# Nanobody design against 5-formyltetrahydrofolate cyclo-ligase

Target, 5-formyltetrahydrofolate cyclo-ligase from Betaproteobacteria: MSGDVPDKVSLRRQLRRARAALTPTRRRQAVAAFTRNVLRSGLLLRYRRIGFYASMPNELDLWPLIRTAQARGRQCFLPVVPKGCGKRMRFREWRPGGRFQANRYGIAEVVARKAYAARTMDLLFVPLLGFDVAGNRLGMGGGYYDATLAFLRMRRAWRKPVLIGAAYECQRLPAVPVESWDYPLDWVLTDSAIYRCRPNRRVMS

Starting nanobody, numbered sequentially along the chain: EVQLVESGGGLVQAGGSLRLSCVASGIIDIDESMAWYRQPPGNERDWVATIIVGSPLYADSVKGRFTVSRDNAKNTLYLQMNSLEPEDTATYYCWDNSNQIWGQGTLVTVSS

In silico complex, binder last:
């Protein structure tokens, strides 16, 4: 566009401010509208093993969607951050009555013996600060999802999971700065729209 | 409309204790998370403790000293703060996830 492209640090700050400006009423309306859009898309019922993330207060709230997925008989999984210096996360199933513990970032993790690789998920919700309609995402900067999803670049796009970004509409950018190693989302769903970003990608059953 | 009102803050000597309360004026979902955050002077808001589906969770800096609990009959979230240190000085905020709302905060000052 112009020769003056904002850096990712500046964009992240801008997007955090945009989310922070939403009122409680607007947030509740957006969560309800987003949840309806996910149901309308058919994605929740099409897939059995679904990875979510534990929403923080500034993120679009996924907890109502997780409860809906459980009520619809889906297996619902949440990420576990590796203990060492690695960034490849695994996923633990959350069942009714399941307990949580906090990781070092204050994020809830399921207490369970078995943990699963991301490639075993059919559908995966990916957190983001910003997105564009091509499915490029601007993450929080920690690199956990980039490392966790790196296998998709190596194995071509025929493998699960189907990647969904969940966001408020205000997190949409005209274009996200991308690197050659970035892997785009298949969908982005907001309170306002369903964006099918990669209609040609298939998931082999 | 749901509002959260924190109380119980004040000035306390290091090593002392305080109990904070967060009273909700409307319906809260007992199956949703509620949390305490704090904002030290001139700093960003930091996570302190959460109750989620009956699980109490704590930041490392307060583990063993603070206890979060809720009384669903009274629509109240509590934070029992023991062995207070000057580094605990902050405005403490309550968060209710189901209503997506913050309280107005209560100031805790811990003097040496």
């Amino acid at each position: 566009m112009s020769g003056d492209v904002p850096d990712k640090v500046s964009l992240r700050r801008q997007l955090r401010r945009a989310r922070a400006a939403l009122t409680p009423t607007r947030r509740r309306q957006a969560v309800a509208a987003f949840t309806r859009n996910v149901l309308r898309s058919g994605l929740l019922l099409r897939y059995r093993r679904i990875g979510f993330y534990a929403s923080m207060p500034n993120e679009l709230d996924l907890w109502p969607l997780i409860r809906t997925a459980q009520a619809r008989g889906r297996q619902c999984f949440l990420p576990v951050v590796p203990k060492g210096c690695g960034k490849r996360m695994r996923f633990r199933e959350w069942r009714p009555g399941g307990r949580f513990q906090a990781n070092r970032y204050g994020i809830a993790e399921v207490v369970a013996r078995k943990a699963y690789a991301a490639r075993t998920m059919d559908l995966l919700f990916v957190p983001l600060l910003g997105f564009d309609v091509a499915g490029n995402r601007l993450g929080m900067g920690g690199g956990y999802y980039d490392a966790t999803l790196a296998f998709l670049r190596m194995r071509r796009a025929w493998r699960k999971p189907v990647l969904i970004g969940a966001a408020y509409e205000c997190q949409r950018l005209p274009a996200v700065p991308v690197e050659s190693w970035d892997y785009p989302l298949d969908w982005v769903l907001t309170d306002s729209a369903i964006y099918r970003c990669r209609p040609n990608r298939r998931v082999m059953s | 409309e749901v509002q959260l009102v924190e109380s119980g803050g004040g000035l306390v000597q290091a090593g002392g204790s305080l109990r904070l309360s967060c009273v909700a004026s409307g319906i809260i979902d007992i199956d949703e998370s509620m949390a305490w955050y704090r904002q030290p002077p001139g700093n960003e808001r930091d996570w302190v403790a959460t109750i989620i589906v009956g699980s109490p969770l704590y930041a490392d800096s307060v583990k063993g000293r603070f206890t979060v609990s809720r009384d669903n009959a009274k629509n109240t979230l509590y934070l029992q703060m023991n062995s207070l240190e000057p580094e605990d000085t902050a405005t403490y905020y309550c968060w209710d996830n189901s209503n997506q709302i913050w309280g107005q905060g209560t100031l805790v000052t811990v003097s040496s």

Nothing here was measured: all structures and binding effects are computational predictions.

## CDR1 and CDR3 around target D61, W63 and R67

With D29L and E32Q, the modelled complex seems just as tightly bound as the starting design, which remains the parent sequence. Binder position 29 makes no lasting contact in either form. E32 forms a salt bridge with target R67 but also sits near the like charge of target D61, whereas neutral Q32 simply rests against R67. Losing an attraction and a repulsion together may roughly cancel out.

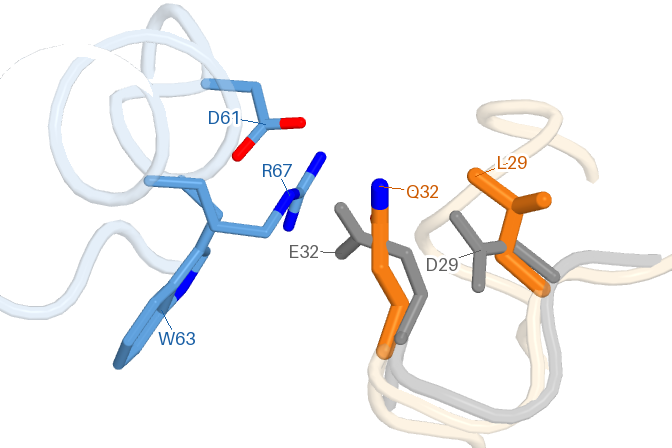
E32Q and D29L with target D61, W63 and R67, showing old side chains in gray, new ones in orange and target residues in blue. Throughout, dashed lines are the polar contacts of just the one model drawn; some don't hold up in repeat predictions, and the text doesn't count them.

The next trial, N97W in CDR3, computes as strongly negative for binding. Binder N97 hydrogen-bonds to target D61, and with tryptophan there the nanobody cannot be placed reliably. The bulky ring probably does not fit where the small amide reaches the carboxylate.

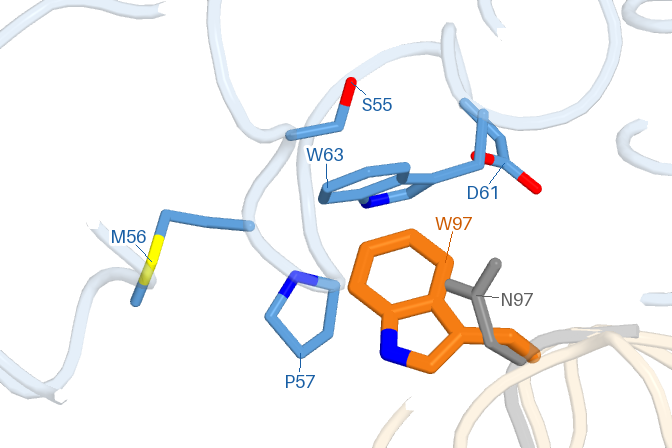
N97W with target M56, P57, D61 and W63.

After S33Y and S98G, predicted binding is far better than that of the parent sequence. In CDR1, S33 has no stable contact, but Y33 lies against target W63. In CDR3, position 98 only grazes target R28 before and after, and binder D31 loses its backbone hydrogen bond to target R67. The new aromatic contact is the likeliest source of the gain, although the trial does not separate the mutations. Both enter the parent sequence.

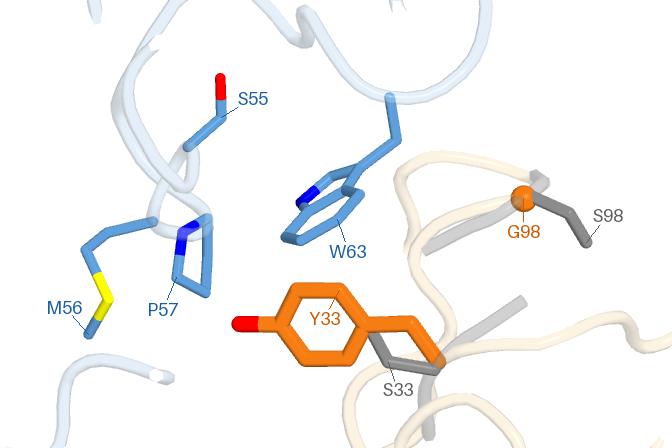
S33Y and S98G with target M56, P57 and W63.

The pair S55D and N97Y is predicted to hurt binding badly, and it yields no trustworthy pose. In the parent sequence, binder S55 in CDR2 touches target F100 and hydrogen-bonds to its backbone, while N97 bonds to target D61. A large ring at 97 may again be the trouble, but the new charge at 55 could also contribute.

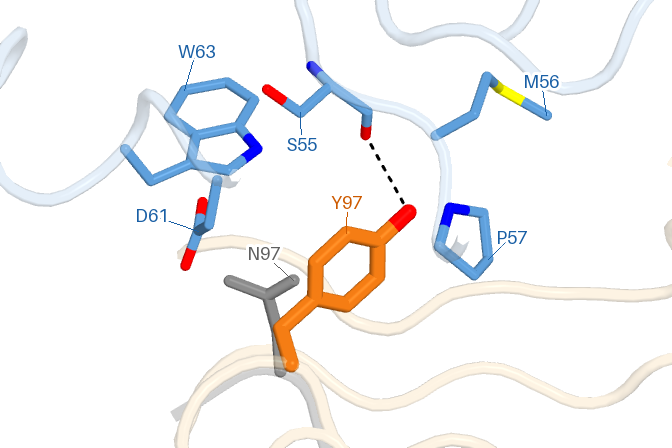
N97Y with target M56, P57, D61 and W63.

## CDR3 at target P57 and R28, and CDR2 at target F100

The W95M and Q100H variant's affinity is estimated to be lower than that of the parent sequence. M95 still meets target P57, and H100 adds target P24 and D61 to the R27 and R28 contacts of Q100. However, framework residues Y37 and W102 come away from P57, and framework W47 leaves target A102. The broad tryptophan ring may help seat the aromatic cluster around the proline, though either mutation could cause the shift.

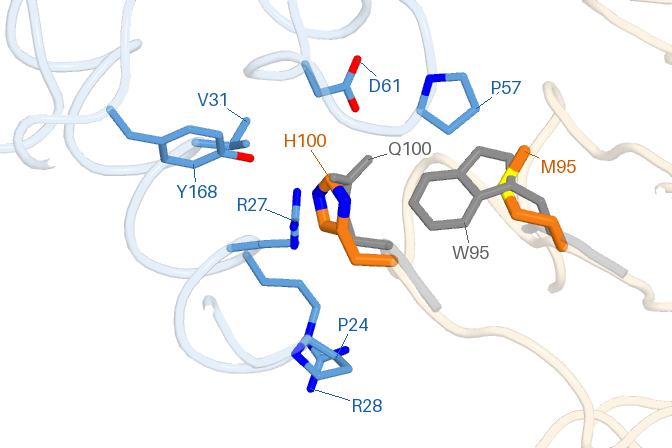
Q100H and W95M with target P24, R27, R28, P57 and D61.

With S55E alone, the modelled complex seems more loosely bound. The glutamate reaches target R99 and forms a salt bridge, but gives up the serine's contact and backbone hydrogen bond with target F100. Binder L57 also loses target A108, and binder E1 loses its salt bridge to target R28. An exposed ion pair appears to be a poor trade for a short hydrogen bond that holds CDR2 close.

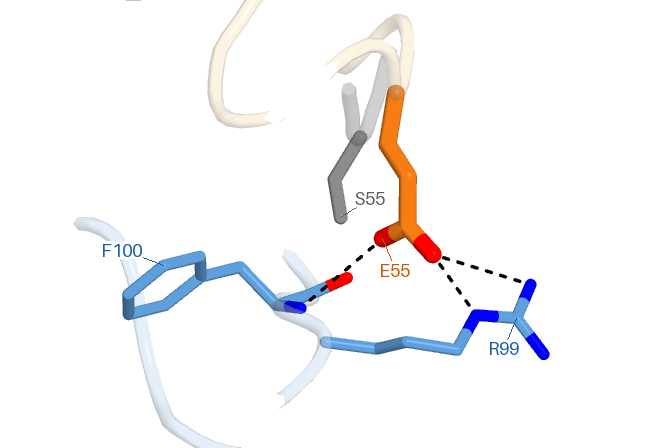
S55E with target R99 and F100.

Y33N with Q100T computes as strongly negative for binding, and the nanobody's position becomes uncertain. The mutations remove the ring that lies against target W63 and shorten the side chain that runs along target R27 and R28. Either loss could account for the result.

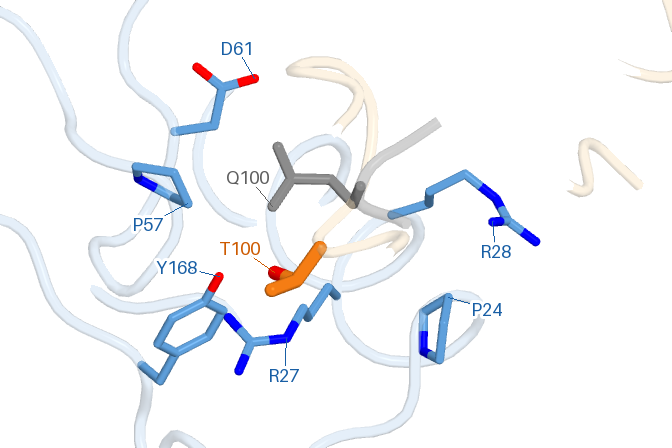
Q100T laid onto the earlier design's pose, with target P24, R27, R28 and D61.

After V53A, binding is predicted to be better than that of the parent sequence, and the mutation is carried forward. V53 in CDR2 touches target W94 and F100, while A53 keeps only F100. The salt bridge from binder E1 to target R28 also disappears. These losses do not explain the gain, though a smaller side chain might let the loop settle more comfortably.

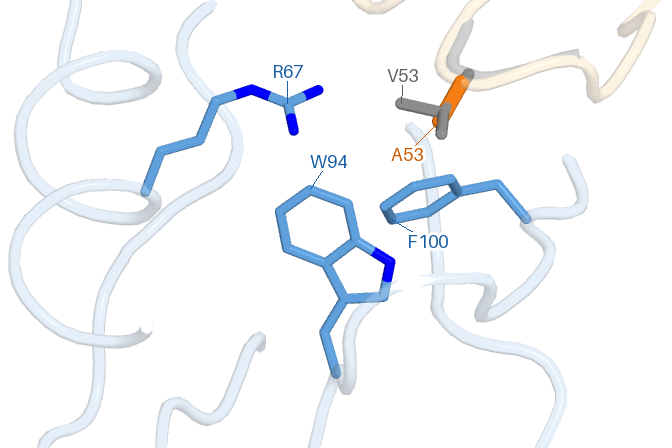
V53A with target R67, W94 and F100.

Y33S together with S55R is expected to hurt binding severely, and no dependable pose emerges. Returning to serine at binder position 33 takes the ring away from target W63. Arginine at 55 replaces the small hydrogen-bonding partner of target F100 and may bring a positive charge near target R99. The two effects cannot be told apart here.

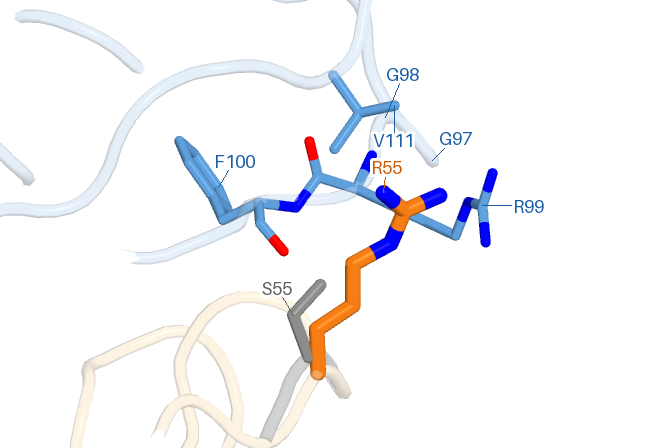
S55R laid onto the earlier design's pose, with target G98, R99 and F100.

## The aromatic patch at target W63, W94 and F100, and its edges

Affinity of the D31Q and G98L variant is estimated to be lower than that of the parent sequence. Binder D31 only brushes target R67, and Q31 has no regular partner. L98, like the glycine, hardly reaches target R28. Such small contact changes leave the drop unexplained, although removing a negative charge near R67 could play a part.

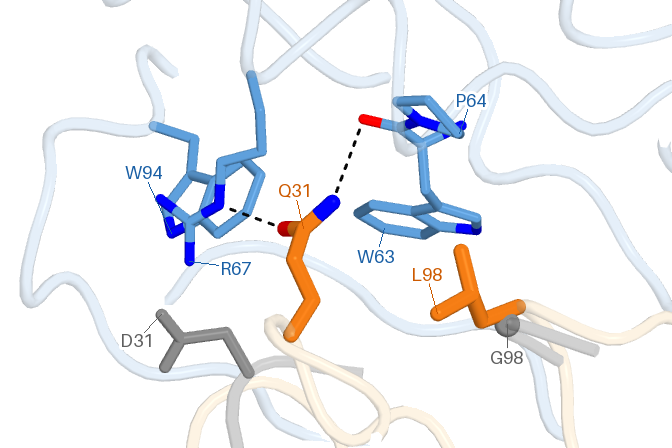
D31Q and G98L with target W63, R67 and W94.

With Y33G and L57W, the complex seems far more loosely bound, and its predicted arrangement is unreliable. Glycine leaves no side chain to cover target W63. Binder L57 nestles among target F100, Q101, A102 and A108, where tryptophan may be too large. Because Y33 is lost at the same time, the trial cannot establish a size limit at 57.

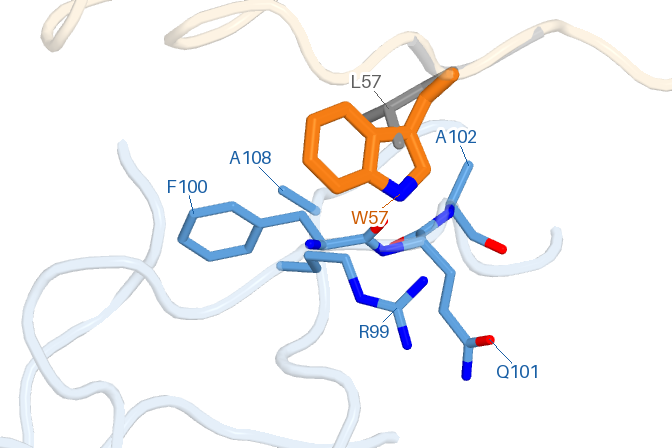
L57W laid onto the earlier design's pose, with target F100, Q101, A102 and A108.

I30D with E32F computes as positive for binding, and both mutations join the parent sequence. Neither I30 nor, by this stage, E32 holds a persistent contact. D30 now forms a salt bridge with target R67, and F32 sits against target W63, R67 and W94. Binder I52 also gains contact with target A108. The arrangement plausibly suits this patch because an acid answers the arginine's charge while a ring covers the tryptophans, but the share due to each is unknown.

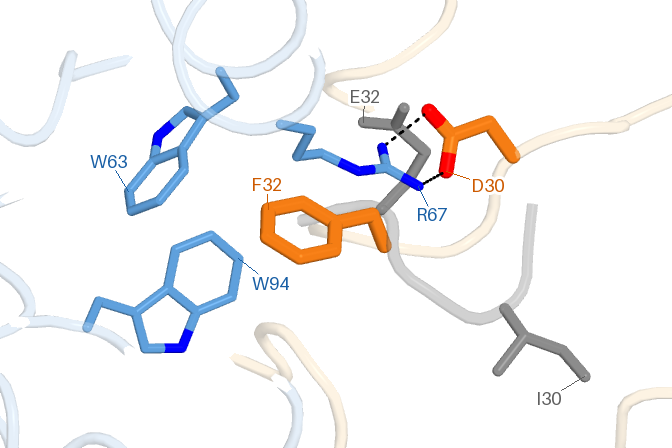
E32F and I30D with target W63, R67 and W94.

After F32A and Q100N, predicted binding is far worse than that of the parent sequence, with no well-defined pose. Alanine is too small to replace the ring against target W63, R67 and W94. Asparagine keeps the amide of Q100 but has less reach along target R27 and R28. Either truncation, or both, could be responsible.

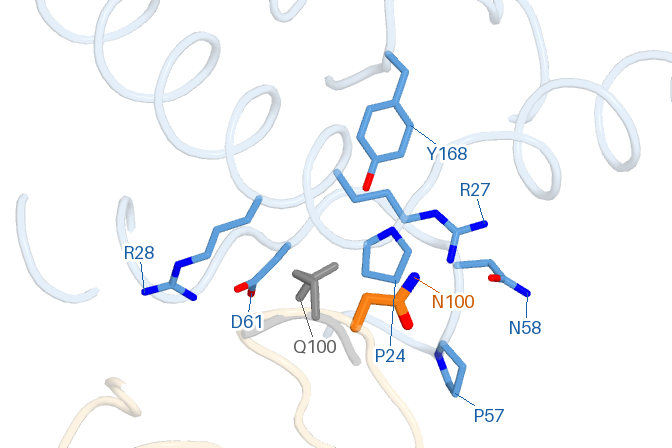
Q100N with target P24, R27, R28 and D61.

The pair Y58I and G98Q seems not to matter for predicted binding, so the parent sequence stays unchanged. Binder Y58 only skims target A102, and I58 makes no consistent contact. Q98 stays as marginal to target R28 as the glycine is. Both positions appear peripheral, and glycine does not seem essential at 98.

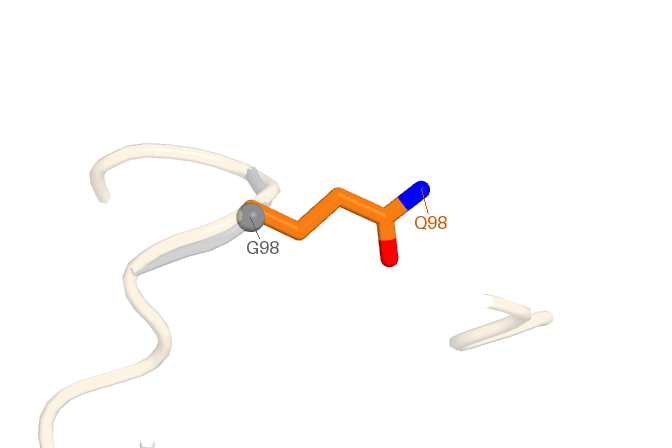
G98Q, with no target residue close enough to be drawn.

## CDR3 and CDR1 along the target's S55–D61 stretch

The Q100R variant's affinity is estimated to be lower than that of the parent sequence. The arginine keeps the glutamine's contacts with target R27 and R28, and adds a salt bridge to target D61 and hydrogen bonds to the backbone of target P57 and E59. It also places a positive charge beside R27, and binder I52 loses target A108. Repulsion and the cost of burying a charge may outweigh the new bonds.

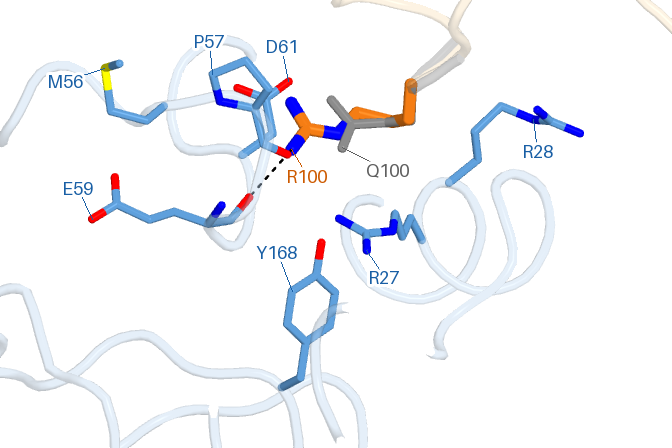
Q100R with target R27, R28, P57, E59 and D61.

With D30I and Y33R, the modelled complex seems much more loosely bound. Isoleucine at 30 gives up the salt bridge to target R67. R33 hydrogen-bonds to the backbone of target S55 instead of lying against target W63, and binder W102 loses target P57. An earlier parent sequence also had I30, so losing the ring is probably an important part of so large a drop.

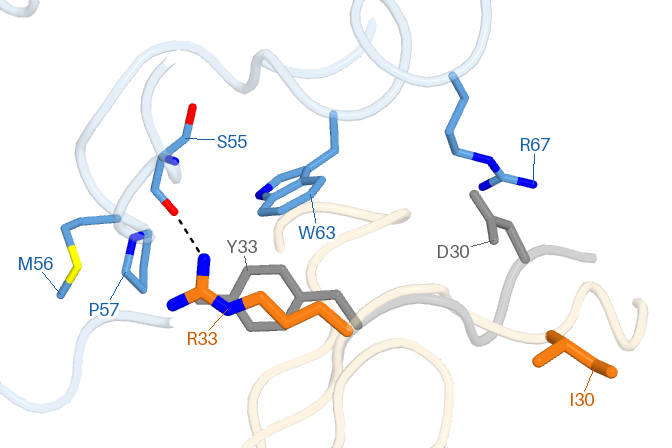
Y33R and D30I with target S55, W63 and R67.

N97V computes as strongly negative for binding. Valine is close to asparagine in size, but it cannot hydrogen-bond to target D61 and makes only glancing contact with that residue and target W63. Binder I52 also loses target A108. Together with the aromatic variants at 97, this suggests that the site needs both a compact shape and a suitable hydrogen-bond donor.

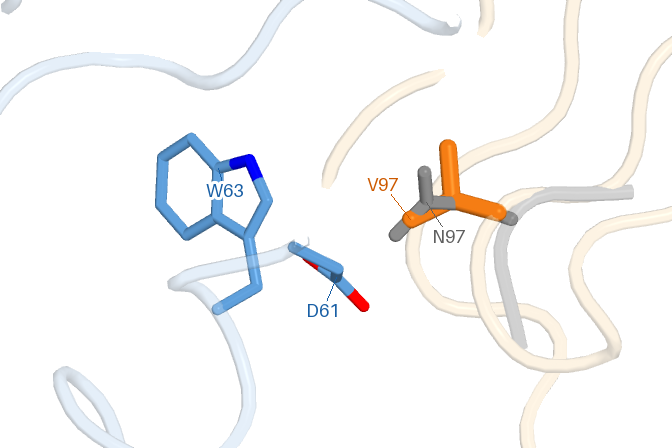
N97V with target D61 and W63.

## The resulting interface

The best design carries I30D, E32F, S33Y, V53A and S98G. It is predicted to bind far better than the starting nanobody, and its interface is modelled with confidence.

Final sequence: EVQLVESGGGLVQAGGSLRLSCVASGIIDDDFYMAWYRQPPGNERDWVATIIAGSPLYADSVKGRFTVSRDNAKNTLYLQMNSLEPEDTATYYCWDNGNQIWGQGTLVTVSS

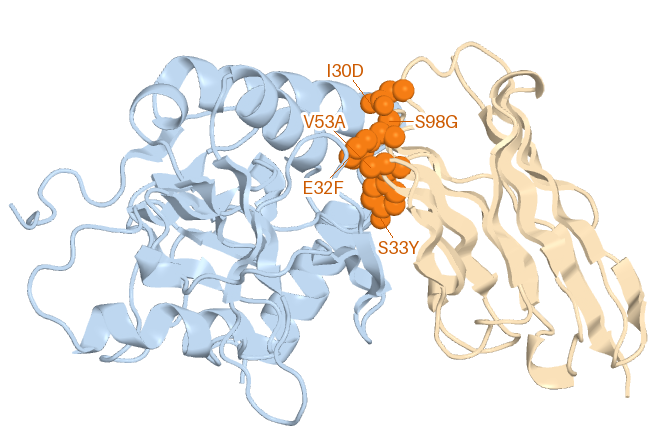
The whole final complex, with the target in pale blue, the binder in pale orange and side chains that differ from the start as orange spheres.

## What the target wants from a binder

The predictions favor aromatic rings at binder positions 32 and 33 against target W63, with F32 also reaching target W94 and R67, and an acid at 30 to pair with R67. Every variant that gives up Y33 or F32 fares far worse, although each carries a second mutation.

In CDR2, they favor small residues beside target F100: alanine at 53, and serine at 55 for the backbone hydrogen bond. Binder I52 and L57 supply the surrounding nonpolar contact, and framework W47 covers target A102 and G106.

In CDR3, the clearest predicted preference is asparagine at 97, hydrogen-bonded to target D61. Neutral glutamine at 100 suits target R27 and R28, supported by the backbone of binder N99 at R28 and by binder I101 at target P24. Binder W95, Y37 and W102 gather around target P57 and are best kept together. Binder positions 29, 58 and 98 appear to contribute little direct contact.

The computed results argue against bulky or purely nonpolar residues at 97, charged residues at 55 and arginine at 100. As S55E and Q100R illustrate, a new salt bridge can come with weaker predicted binding when it displaces a good contact or brings like charges together.